The target was a DUF2007 domain-containing protein from a Deltaproteobacteria bacterium: MAVIRLPEIEEIFTVLERLGVSREAVVIPLTKHDPGTARVLADERVEIVAPESATVAAWLPTLETLLRELLAGRAED

The starting binder was an antibody Fv, numbered here sequentially along each chain: VH: QVQLQESGPGLVKPSETLSLTCTVSGGSISNSNYFWGWIRQPPGKGLEWIGSIDYTGSAYYNPSLKSRVTISVDTSKNQFSLKMNSMTAADTAVYYCARLRRLRIRETQPQSYFYLDYWGQGTLVTVSS VL: QSALTQPPSVSGAPGQRVAISCTGSSANRFRYAKAHWYQQLPRTAPKLLIYGNSKRASGVPDRFSGSQSGTSASLVITGLQPEDEADYFCQSKVPFTISQVFGTGTKVTVL

Co-folded model of the target and the binder:
């Protein structure tokens, strides 16, 4: 059972800062789980689950893509 | 045509509690599509969102004010209210109530976006020592 | 809860074009944001002009338009009229929160 470590959490925070996302808007479970995910919770915070099969550093580009997709949306008239 | 009207005292002493009520007419406050909000504007300055509430009583507050603000709703009277504790001169402002409408998104969108489509006329609240 | 920055004032002659920017502290603040715009005539309540970045509220003339880019949202008034002299505010939320933030406001002066 792989567990996320403090330096890896700090790497995730660099992506949040780049996107203008507050650390308080995010939940990072300690247990890693493949393939790694980001999803919006019922209270609108974002849950970020790091993968087991890759380092967090190698996964950051994927996380940024996931977060950008969650941020995106087009208004109806 | 929905109309909103603020009511309450125009003068509050320092350290006391502001209590305002917004009466909604021309439409029901009991509607899952809307939130109901309070916004203030110090004289000659910008707008500040204070907080919002839905008809079930779920409220959300500006973090800078959260410790001293309470918003409530009374669906039987078609009203929602603001209480703000520990008023100071810096809280002197025009207070507005408004309806927040959820922006409709075509794609599955996990975030709620709101805009203020109807506003009350505003009421000046002066905090004077 | 960072303020959204707008220029304090802009001016133009009747018939001209003015643009008002709304920027946040992050360079990507508006890449994904939904900006809304309000007009406040002197001594009156704000009135909705633009919502969802670019959609005009009912009754708003088409000389008002809105857009957004990665760094900012923008309100443009073409064919400037004397009655457009007012304060203009943007509003948006902080991503993944429900906090609403207004811009600092822009006074439009018609020369």
């Amino acid at each position: 059972m792989a567990v996320i470590r403090l330096p890896e959490i700090e790497e995730i925070f660099t992506v949040l800062e780049r996107l203008g996302v507050s650390r308080e808007a995010v939940v990072i479970p300690l247990t890693k789980h493949d393939p790694g995910t980001a999803r919006v919770l019922a209270d609108e915070r974002v849950e970020i689950v790091a993968p087991e099969s890759a380092t967090v550093a190698a996964w950051l580009p994927t996380l940024e893509t996931l977060l950008r997709e969650l941020l995106a949306g087009r208004a109806e008239d | 045509q929905v109309q909103l009207q603020e009511s309450g005292p125009g003068l509050v002493k320092p350290s006391e509690t502001l209590s305002l009520t917004c009466t909604v007419s021309g439409g029901s406050i009991s509607n899952s599509n809307y939130f109901w909000g309070w916004i203030r504007q110090p004289p000659g300055k910008g707008l500040e969102w204070i907080g919002s509430i839905d008809y079930t009583g779920s409220a959300y507050y500006n973090p800078s004010l959260k410790s001293r603000v309470t918003i409530s709703v009374d669906t039987s009277k078609n009203q929602f209210s603001l209480k703000m504790n520990s008023m100071t001169a810096a809280d002197t402002a025009v207070y507005y109530c408004a309806r927040l409408r959820r922006l409709r998104i075509r794609e599955t969108q996990p975030q709620s976006y709101f805009y203020l489509d109807y506003w009350g006329q505003g009421t000046l609240v002066t905090v004077s020592s | 809860q960072s303020a959204l920055t707008q220029p304090p004032s802009v001016s133009g002659a009747p018939g001209q074009r003015v643009a008002i920017s709304c920027t946040g502290s992050s360079a990507n603040r508006f890449r994904y944001a939904k900006a809304h715009w309000y007009q406040q005539l002197p001594r009156t309540a704000p009135k909705l002009l633009i919502y969802g970045n670019s959609k005009r509220a009912s009754g708003v003339p088409d000389r008002f338009s809105g857009s957004q880019s990665g760094t900012s949202a923008s309100l443009v008034i073409t064919g400037l009229q004397p009655e457009d002299e007012a304060d203009y505010f943007c509003q948006s939320k902080v991503p993944f929160t429900i906090s609403q933030v207004f811009g600092t406001g822009t006074k439009v002066t018609v020369l």

The target site comprised helical residues Arg18, Leu19, Ala25 and Leu67 to Ala72, strand residues Val40, Leu41 and Glu44 to Val46, and loop residues Gly20, Val21, Ala42, Asp43, Gly73, Arg74, Glu76 and Asp77. Nothing was measured in a lab, and every structure and outcome came from computational prediction. The starting design, which could not be placed reliably on the target, served as the first baseline.

Step 1 combined R104E, I105R and Y113F in heavy-chain CDR-H3 with P95E in light-chain CDR-L3. None of the old residues had defined contacts. Predicted binding was reduced, and the placement remained too uncertain to suggest why.

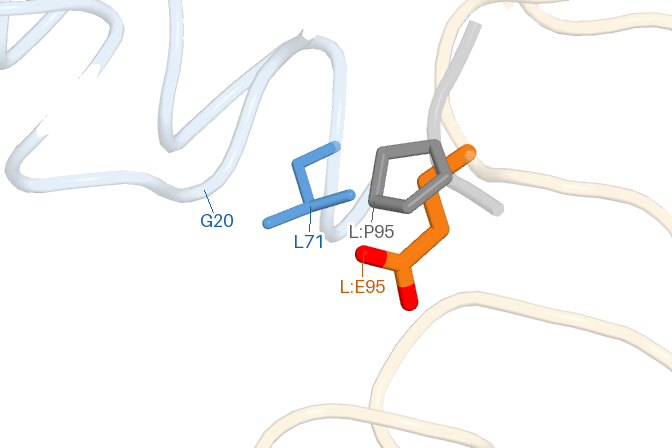
Light-chain P95E with target Gly20 and Leu71; in the close-ups, old side chains are gray, new ones orange and target residues blue. Dashes in these pictures mark polar contacts in a single prediction; the description keeps to bonds found in a majority of the models.

Step 2 introduced heavy-chain R104F, R106G and Y113L with light-chain N28L, again at positions without known partners. The variant came out behind in the prediction. It also lacked a dependable pose, leaving the result unexplained.

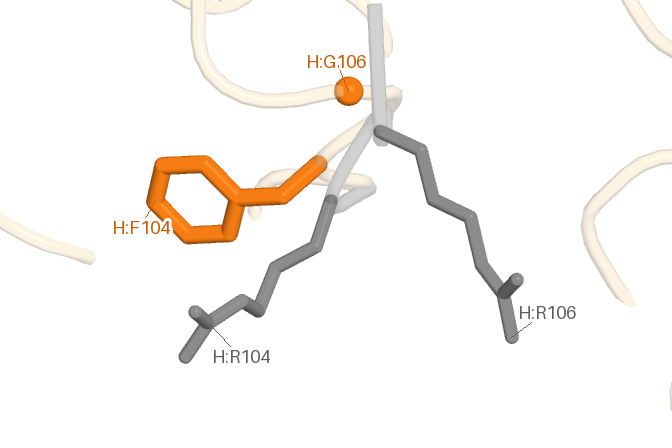
Heavy-chain R106G and R104F, with the old binder laid onto the new pose and no target residue close enough to draw.

Step 3 was light-chain T97S, at a CDR-L3 threonine with no assignable contacts. Predicted binding was greatly improved, and this became the baseline. The binder now had a defined position, with Ser97 grazing target Asp43 and Glu44. Such light contact hardly explained the gain. Removing the branching methyl group may have let the loop settle, seating light-chain Phe96 among hydrophobic target residues and light-chain Lys93 beside Glu44.

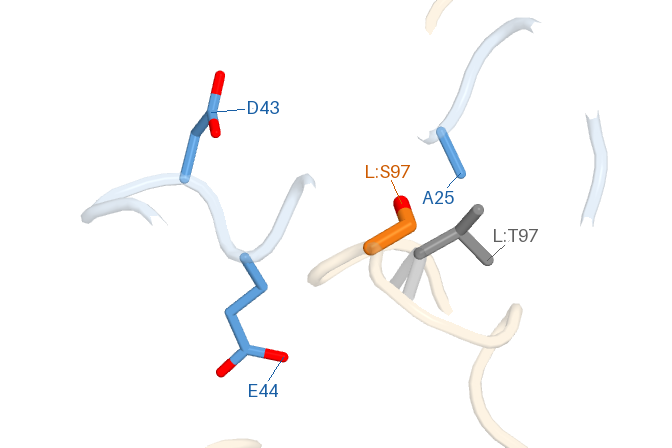
Light-chain T97S with target Ala25, Asp43 and Glu44.

Step 4 paired light-chain K34D and S97K. Lys34 had brushed target Gly73 and Ala75, and Ser97 had lain at the edge of Asp43 and Glu44. The predicted effect was strongly negative, and the pose became uncertain. Lysine might seem suited to those acids, but position 97 may have had room only for a small side chain. The charge reversal at 34 could also have been responsible.

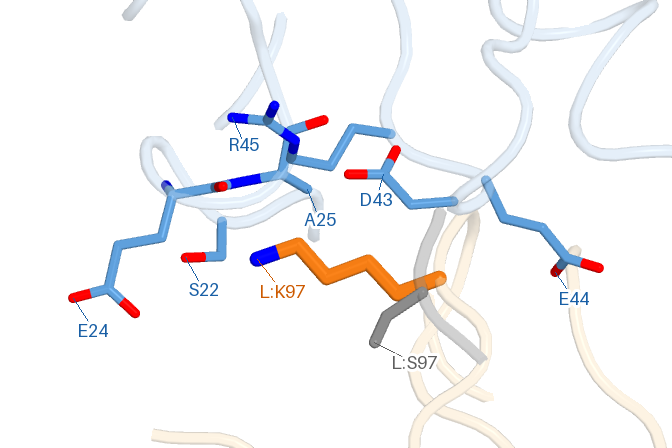
Light-chain S97K laid onto the earlier pose, with target Ser22, Glu24, Ala25, Asp43, Glu44 and Arg45.

Step 5 made light-chain P95A, replacing a proline in light contact with target Gly20, Ala25 and Leu71. This fell far behind in the prediction, with no reliable placement. Since proline restricts the backbone, it may have helped position neighbouring Phe96 in this particular baseline.

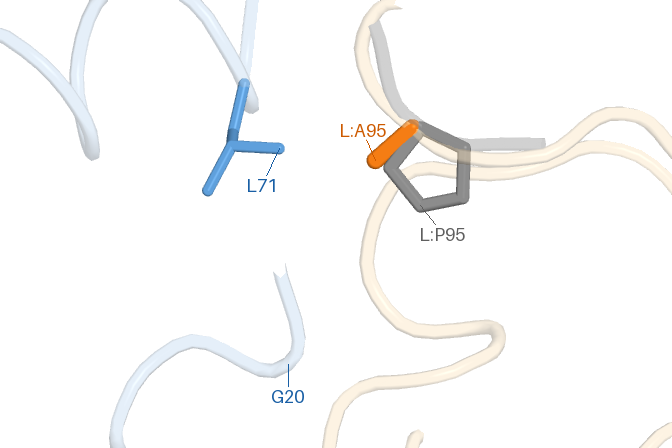
Light-chain P95A with target Gly20 and Leu71.

Step 6 combined light-chain N28Q, K93D, F96W and S97P. Asn28 had hydrogen-bonded to the backbone of target Arg18 and rested on Leu19, Lys93 had formed a salt bridge with Glu44, and Ser97 had skimmed Asp43 and Glu44. Phe96 had nestled among target Val21, Val40, Val46, Leu67, Leu70 and Leu71. Predicted binding was sharply reduced, and the pose was lost. Aspartate could have repelled Glu44, tryptophan overfilled the hydrophobic pocket, or proline distorted the loop, but these effects were not separable.

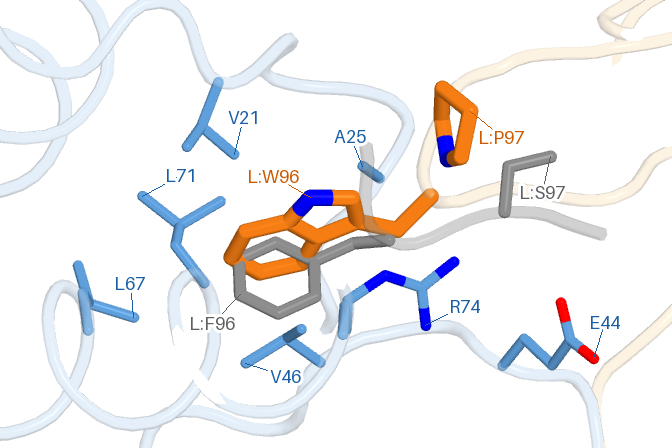
Light-chain F96W and S97P with target Val21, Ala25, Glu44, Val46, Leu67, Leu71 and Arg74.

Step 7 joined heavy-chain S112Y with light-chain Y32E, K93N and I98N. Ser112 and Lys93 had held target Glu44 through hydrogen bonds and a salt bridge, respectively, while Ile98 lay against Asp43 and Glu44. Tyr32 had hydrogen-bonded to target Arg68 and leaned on Arg68, Leu71 and Ala72. A large negative effect was predicted, with no settled pose. Changing three partners of Glu44 while removing an aromatic ring from the helix probably cost too much of the interface.

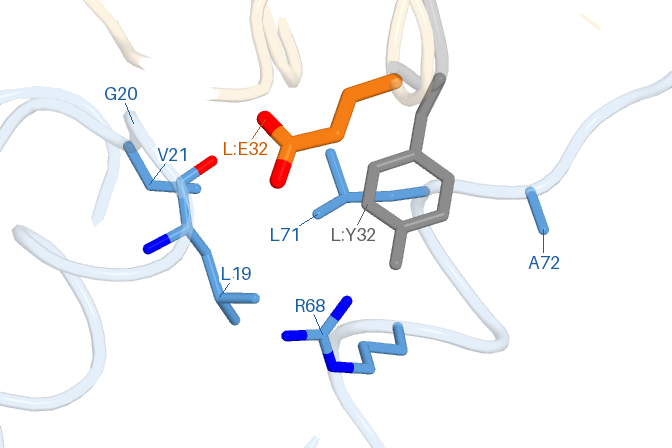
Light-chain Y32E laid onto the earlier pose, with target Leu19, Gly20, Val21, Arg68, Leu71 and Ala72.

Step 8 tried heavy-chain L103K with light-chain I98M. Leu103 had no consistent partner, and Ile98 had contacted target Asp43 and Glu44. The pair came out behind in the prediction. Met98 kept both contacts, and Lys103 just reached target Asp77. Heavy-chain Tyr60, Arg102 and Gln111 gained contacts with target Asp43, Glu44 and Val40, respectively. However, heavy-chain Pro110 left target Leu70, and heavy-chain Tyr113 and light-chain Asn28 lost hydrogen bonds to the backbones of target Leu71 and Arg18. The losses along the helices may have outweighed the gains.

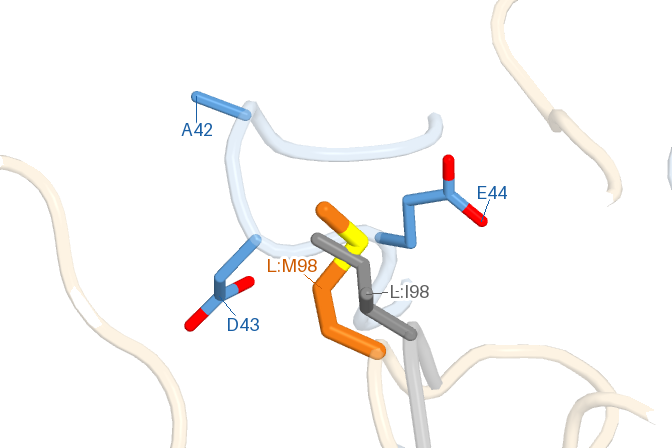
Light-chain I98M with target Ala42, Asp43 and Glu44.

Step 9 combined heavy-chain P110I with light-chain K93P, F96R and S97T. Pro110 had rested on target Val40 and Leu70, Lys93 had paired with Glu44, Phe96 had filled the pocket, and Ser97 had grazed Asp43 and Glu44. Predicted binding dropped steeply, and the binder could no longer be placed. Burying arginine among valines and leucines was probably costly, although the salt bridge was also removed and the threonine replaced in step 3 had returned.

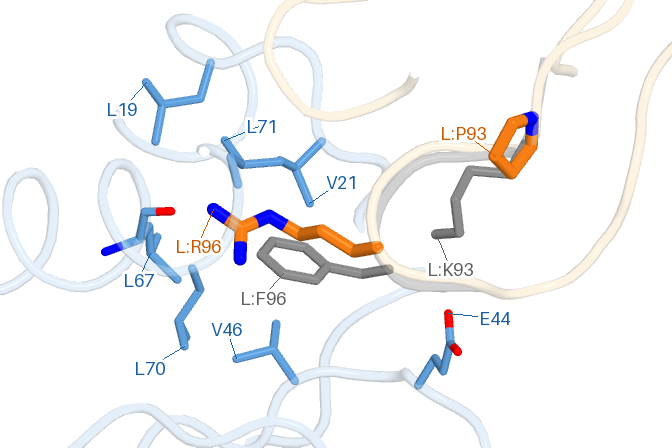
Light-chain F96R and K93P laid onto the earlier pose, with target Leu19, Val21, Glu44, Val46, Leu67, Leu70 and Leu71.

Step 10 paired light-chain R31E with I98M. Arg31 had sat near the like-charged target Arg68, and Ile98 against Asp43 and Glu44. The predicted effect was positive, and both substitutions entered the baseline. Glu31 found no lasting partner, while Met98 lay on Glu44. Heavy-chain Tyr60 and Gln109 and light-chain Ala27 picked up target Asp43, Gly73 and Gly20, respectively. Heavy-chain Ile105 left Gly73, and light-chain Asn28 and Tyr32 lost their hydrogen bonds. Relief of repulsion from Arg68 was a plausible reason for the gain, though neither substitution was tested alone.

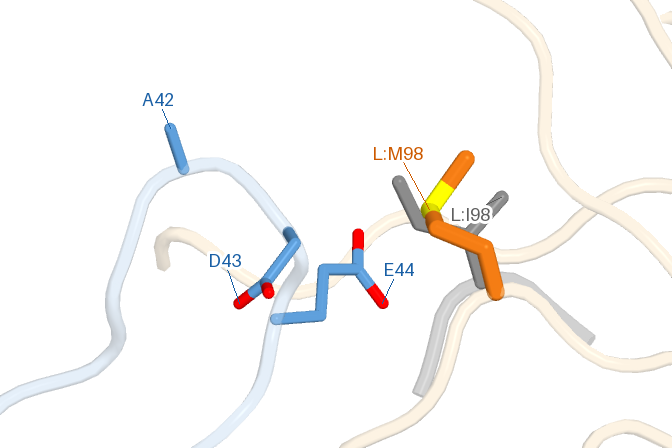
Light-chain I98M with target Ala42, Asp43 and Glu44.

Step 11 made heavy-chain N31S and light-chain A57P, at two positions without persistent target contact. Predicted binding was essentially unchanged, and the baseline stayed. Neither new residue engaged the target, suggesting that both lay outside the interface.

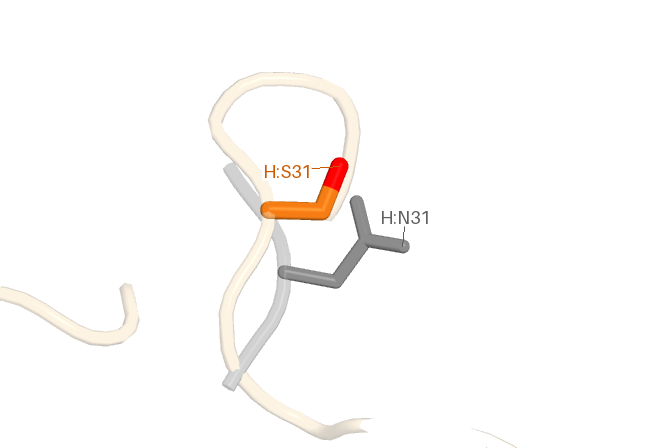
Heavy-chain N31S, with no target residue close enough to draw.

Step 12 introduced heavy-chain Q111V and Y113V. Gln111 had hydrogen-bonded to the backbone of target Leu70, and Tyr113 had brushed Leu71. Predicted binding was reduced. Val111 lay against Leu71, while Val113 made no regular contact. Heavy-chain Arg106 reached target Gly73 and light-chain Tyr32 regained its bond to Arg68, but light-chain Ala27 left Gly20. Valine's side chain cannot hydrogen-bond to the exposed backbone at a helix end, which may explain the result, as may the loss of the tyrosine ring.

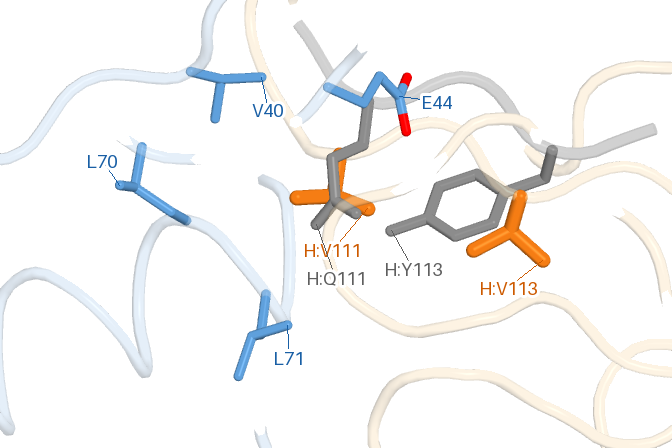
Heavy-chain Q111V and Y113V with target Val40, Glu44, Leu70 and Leu71.

Step 13 tested heavy-chain N31S alone, at the CDR-H1 asparagine that had no stable partner. The variant came out about level in the prediction and was not kept. Ser31 likewise stayed clear of the target, and heavy-chain Gln109 lost contact with target Gly73 at no apparent cost.

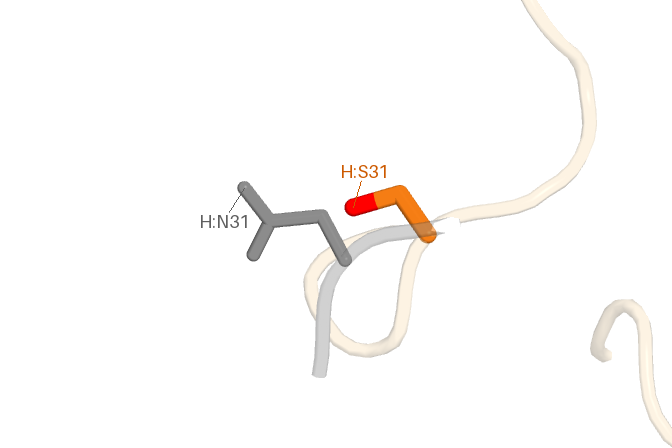
Heavy-chain N31S, with no target residue near enough to show.

Step 14 combined heavy-chain I105P and Q109G with light-chain A27K and P95A. Ile105 had contacted target Arg74, Gln109 had lain on Gly73 and Ala27 on Gly20, and Pro95 had skimmed Ala25 and Leu71. The variant came out far ahead in the prediction, and all four substitutions entered the baseline.

The pose shifted. Pro105 rested on target Asp77, Gly109 grazed Val40 and Leu70, Lys27 had no regular partner, and Ala95 kept the proline's light contacts. Heavy-chain Arg102 gained a salt bridge with target Glu44, and heavy-chain Gln111 now made a backbone-to-backbone hydrogen bond with Leu70 and another bond to the backbone of Leu71. Heavy-chain Pro110 left target Val40, and light-chain Tyr32 left Ala72. Proline and glycine may have reshaped CDR-H3 to fit the helix end, but no substitution could be credited individually. P95A, costly alone in step 5, was evidently tolerated in this setting.

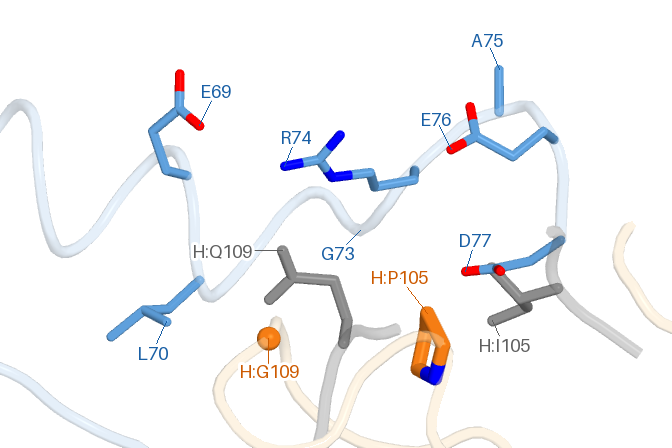
Heavy-chain Q109G and I105P with target Glu69, Leu70 and Gly73 to Asp77.

Step 15 was light-chain K93V, at the lysine that formed a salt bridge with target Glu44. The predicted effect was large and negative. Val93 made no sustained contact, suggesting that the long, positive side chain had been important even with heavy-chain Arg102 also paired to Glu44.

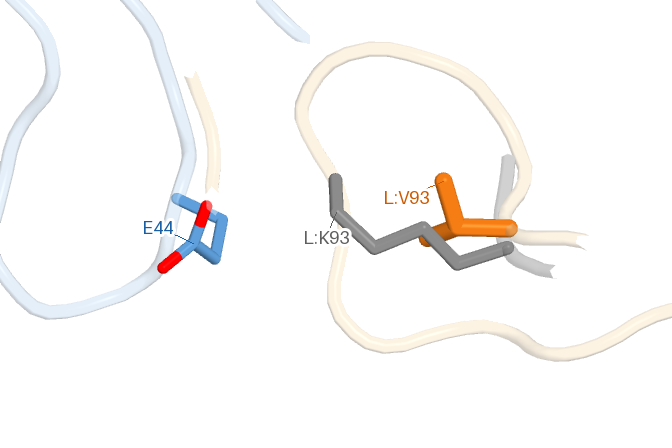
Light-chain K93V with target Glu44.

The best design was that of step 14, with a confidently modelled interface and predicted binding far above the start. It carried heavy-chain I105P and Q109G and light-chain A27K, R31E, P95A, T97S and I98M: VH: QVQLQESGPGLVKPSETLSLTCTVSGGSISNSNYFWGWIRQPPGKGLEWIGSIDYTGSAYYNPSLKSRVTISVDTSKNQFSLKMNSMTAADTAVYYCARLRRLRPRETGPQSYFYLDYWGQGTLVTVSS VL: QSALTQPPSVSGAPGQRVAISCTGSSKNRFEYAKAHWYQQLPRTAPKLLIYGNSKRASGVPDRFSGSQSGTSASLVITGLQPEDEADYFCQSKVAFSMSQVFGTGTKVTVL

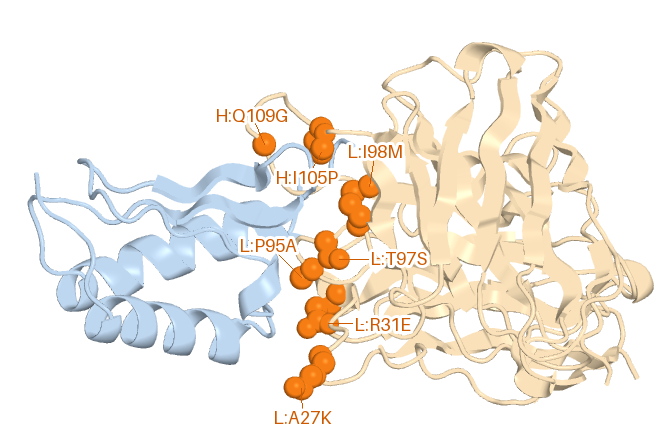
The whole final complex, with the target pale blue, the binder pale orange and side chains that differ from the start as orange spheres.

Overall, the predictions favored a binder that surrounded target Glu44. Light-chain Lys93 and heavy-chain Arg102 supplied positive charge, heavy-chain Ser112 supplied hydrogen bonds, and heavy-chain Phe114 and light-chain Met98 packed against it, with heavy-chain Tyr60 on neighbouring Asp43. The pocket of target Val21, Val40, Val46, Leu70 and Leu71 held light-chain Phe96, flanked by heavy-chain Pro110 and light-chain Tyr32. The backbone of target Leu70 and Leu71 suited a hydrogen-bonding partner such as heavy-chain Gln111, while heavy-chain Pro105 and Arg106 met target Asp77 and Glu76.

The clearest predicted preferences, from single substitutions, were for lysine over valine at light-chain 93 and serine over threonine at light-chain 97. More tentatively, the predictions favored avoiding a bulkier or charged replacement for light-chain Phe96, a positive side chain near target Arg68, and valines at heavy-chain 111 and 113 together. Removing light-chain Pro95 was tolerated only alongside other changes.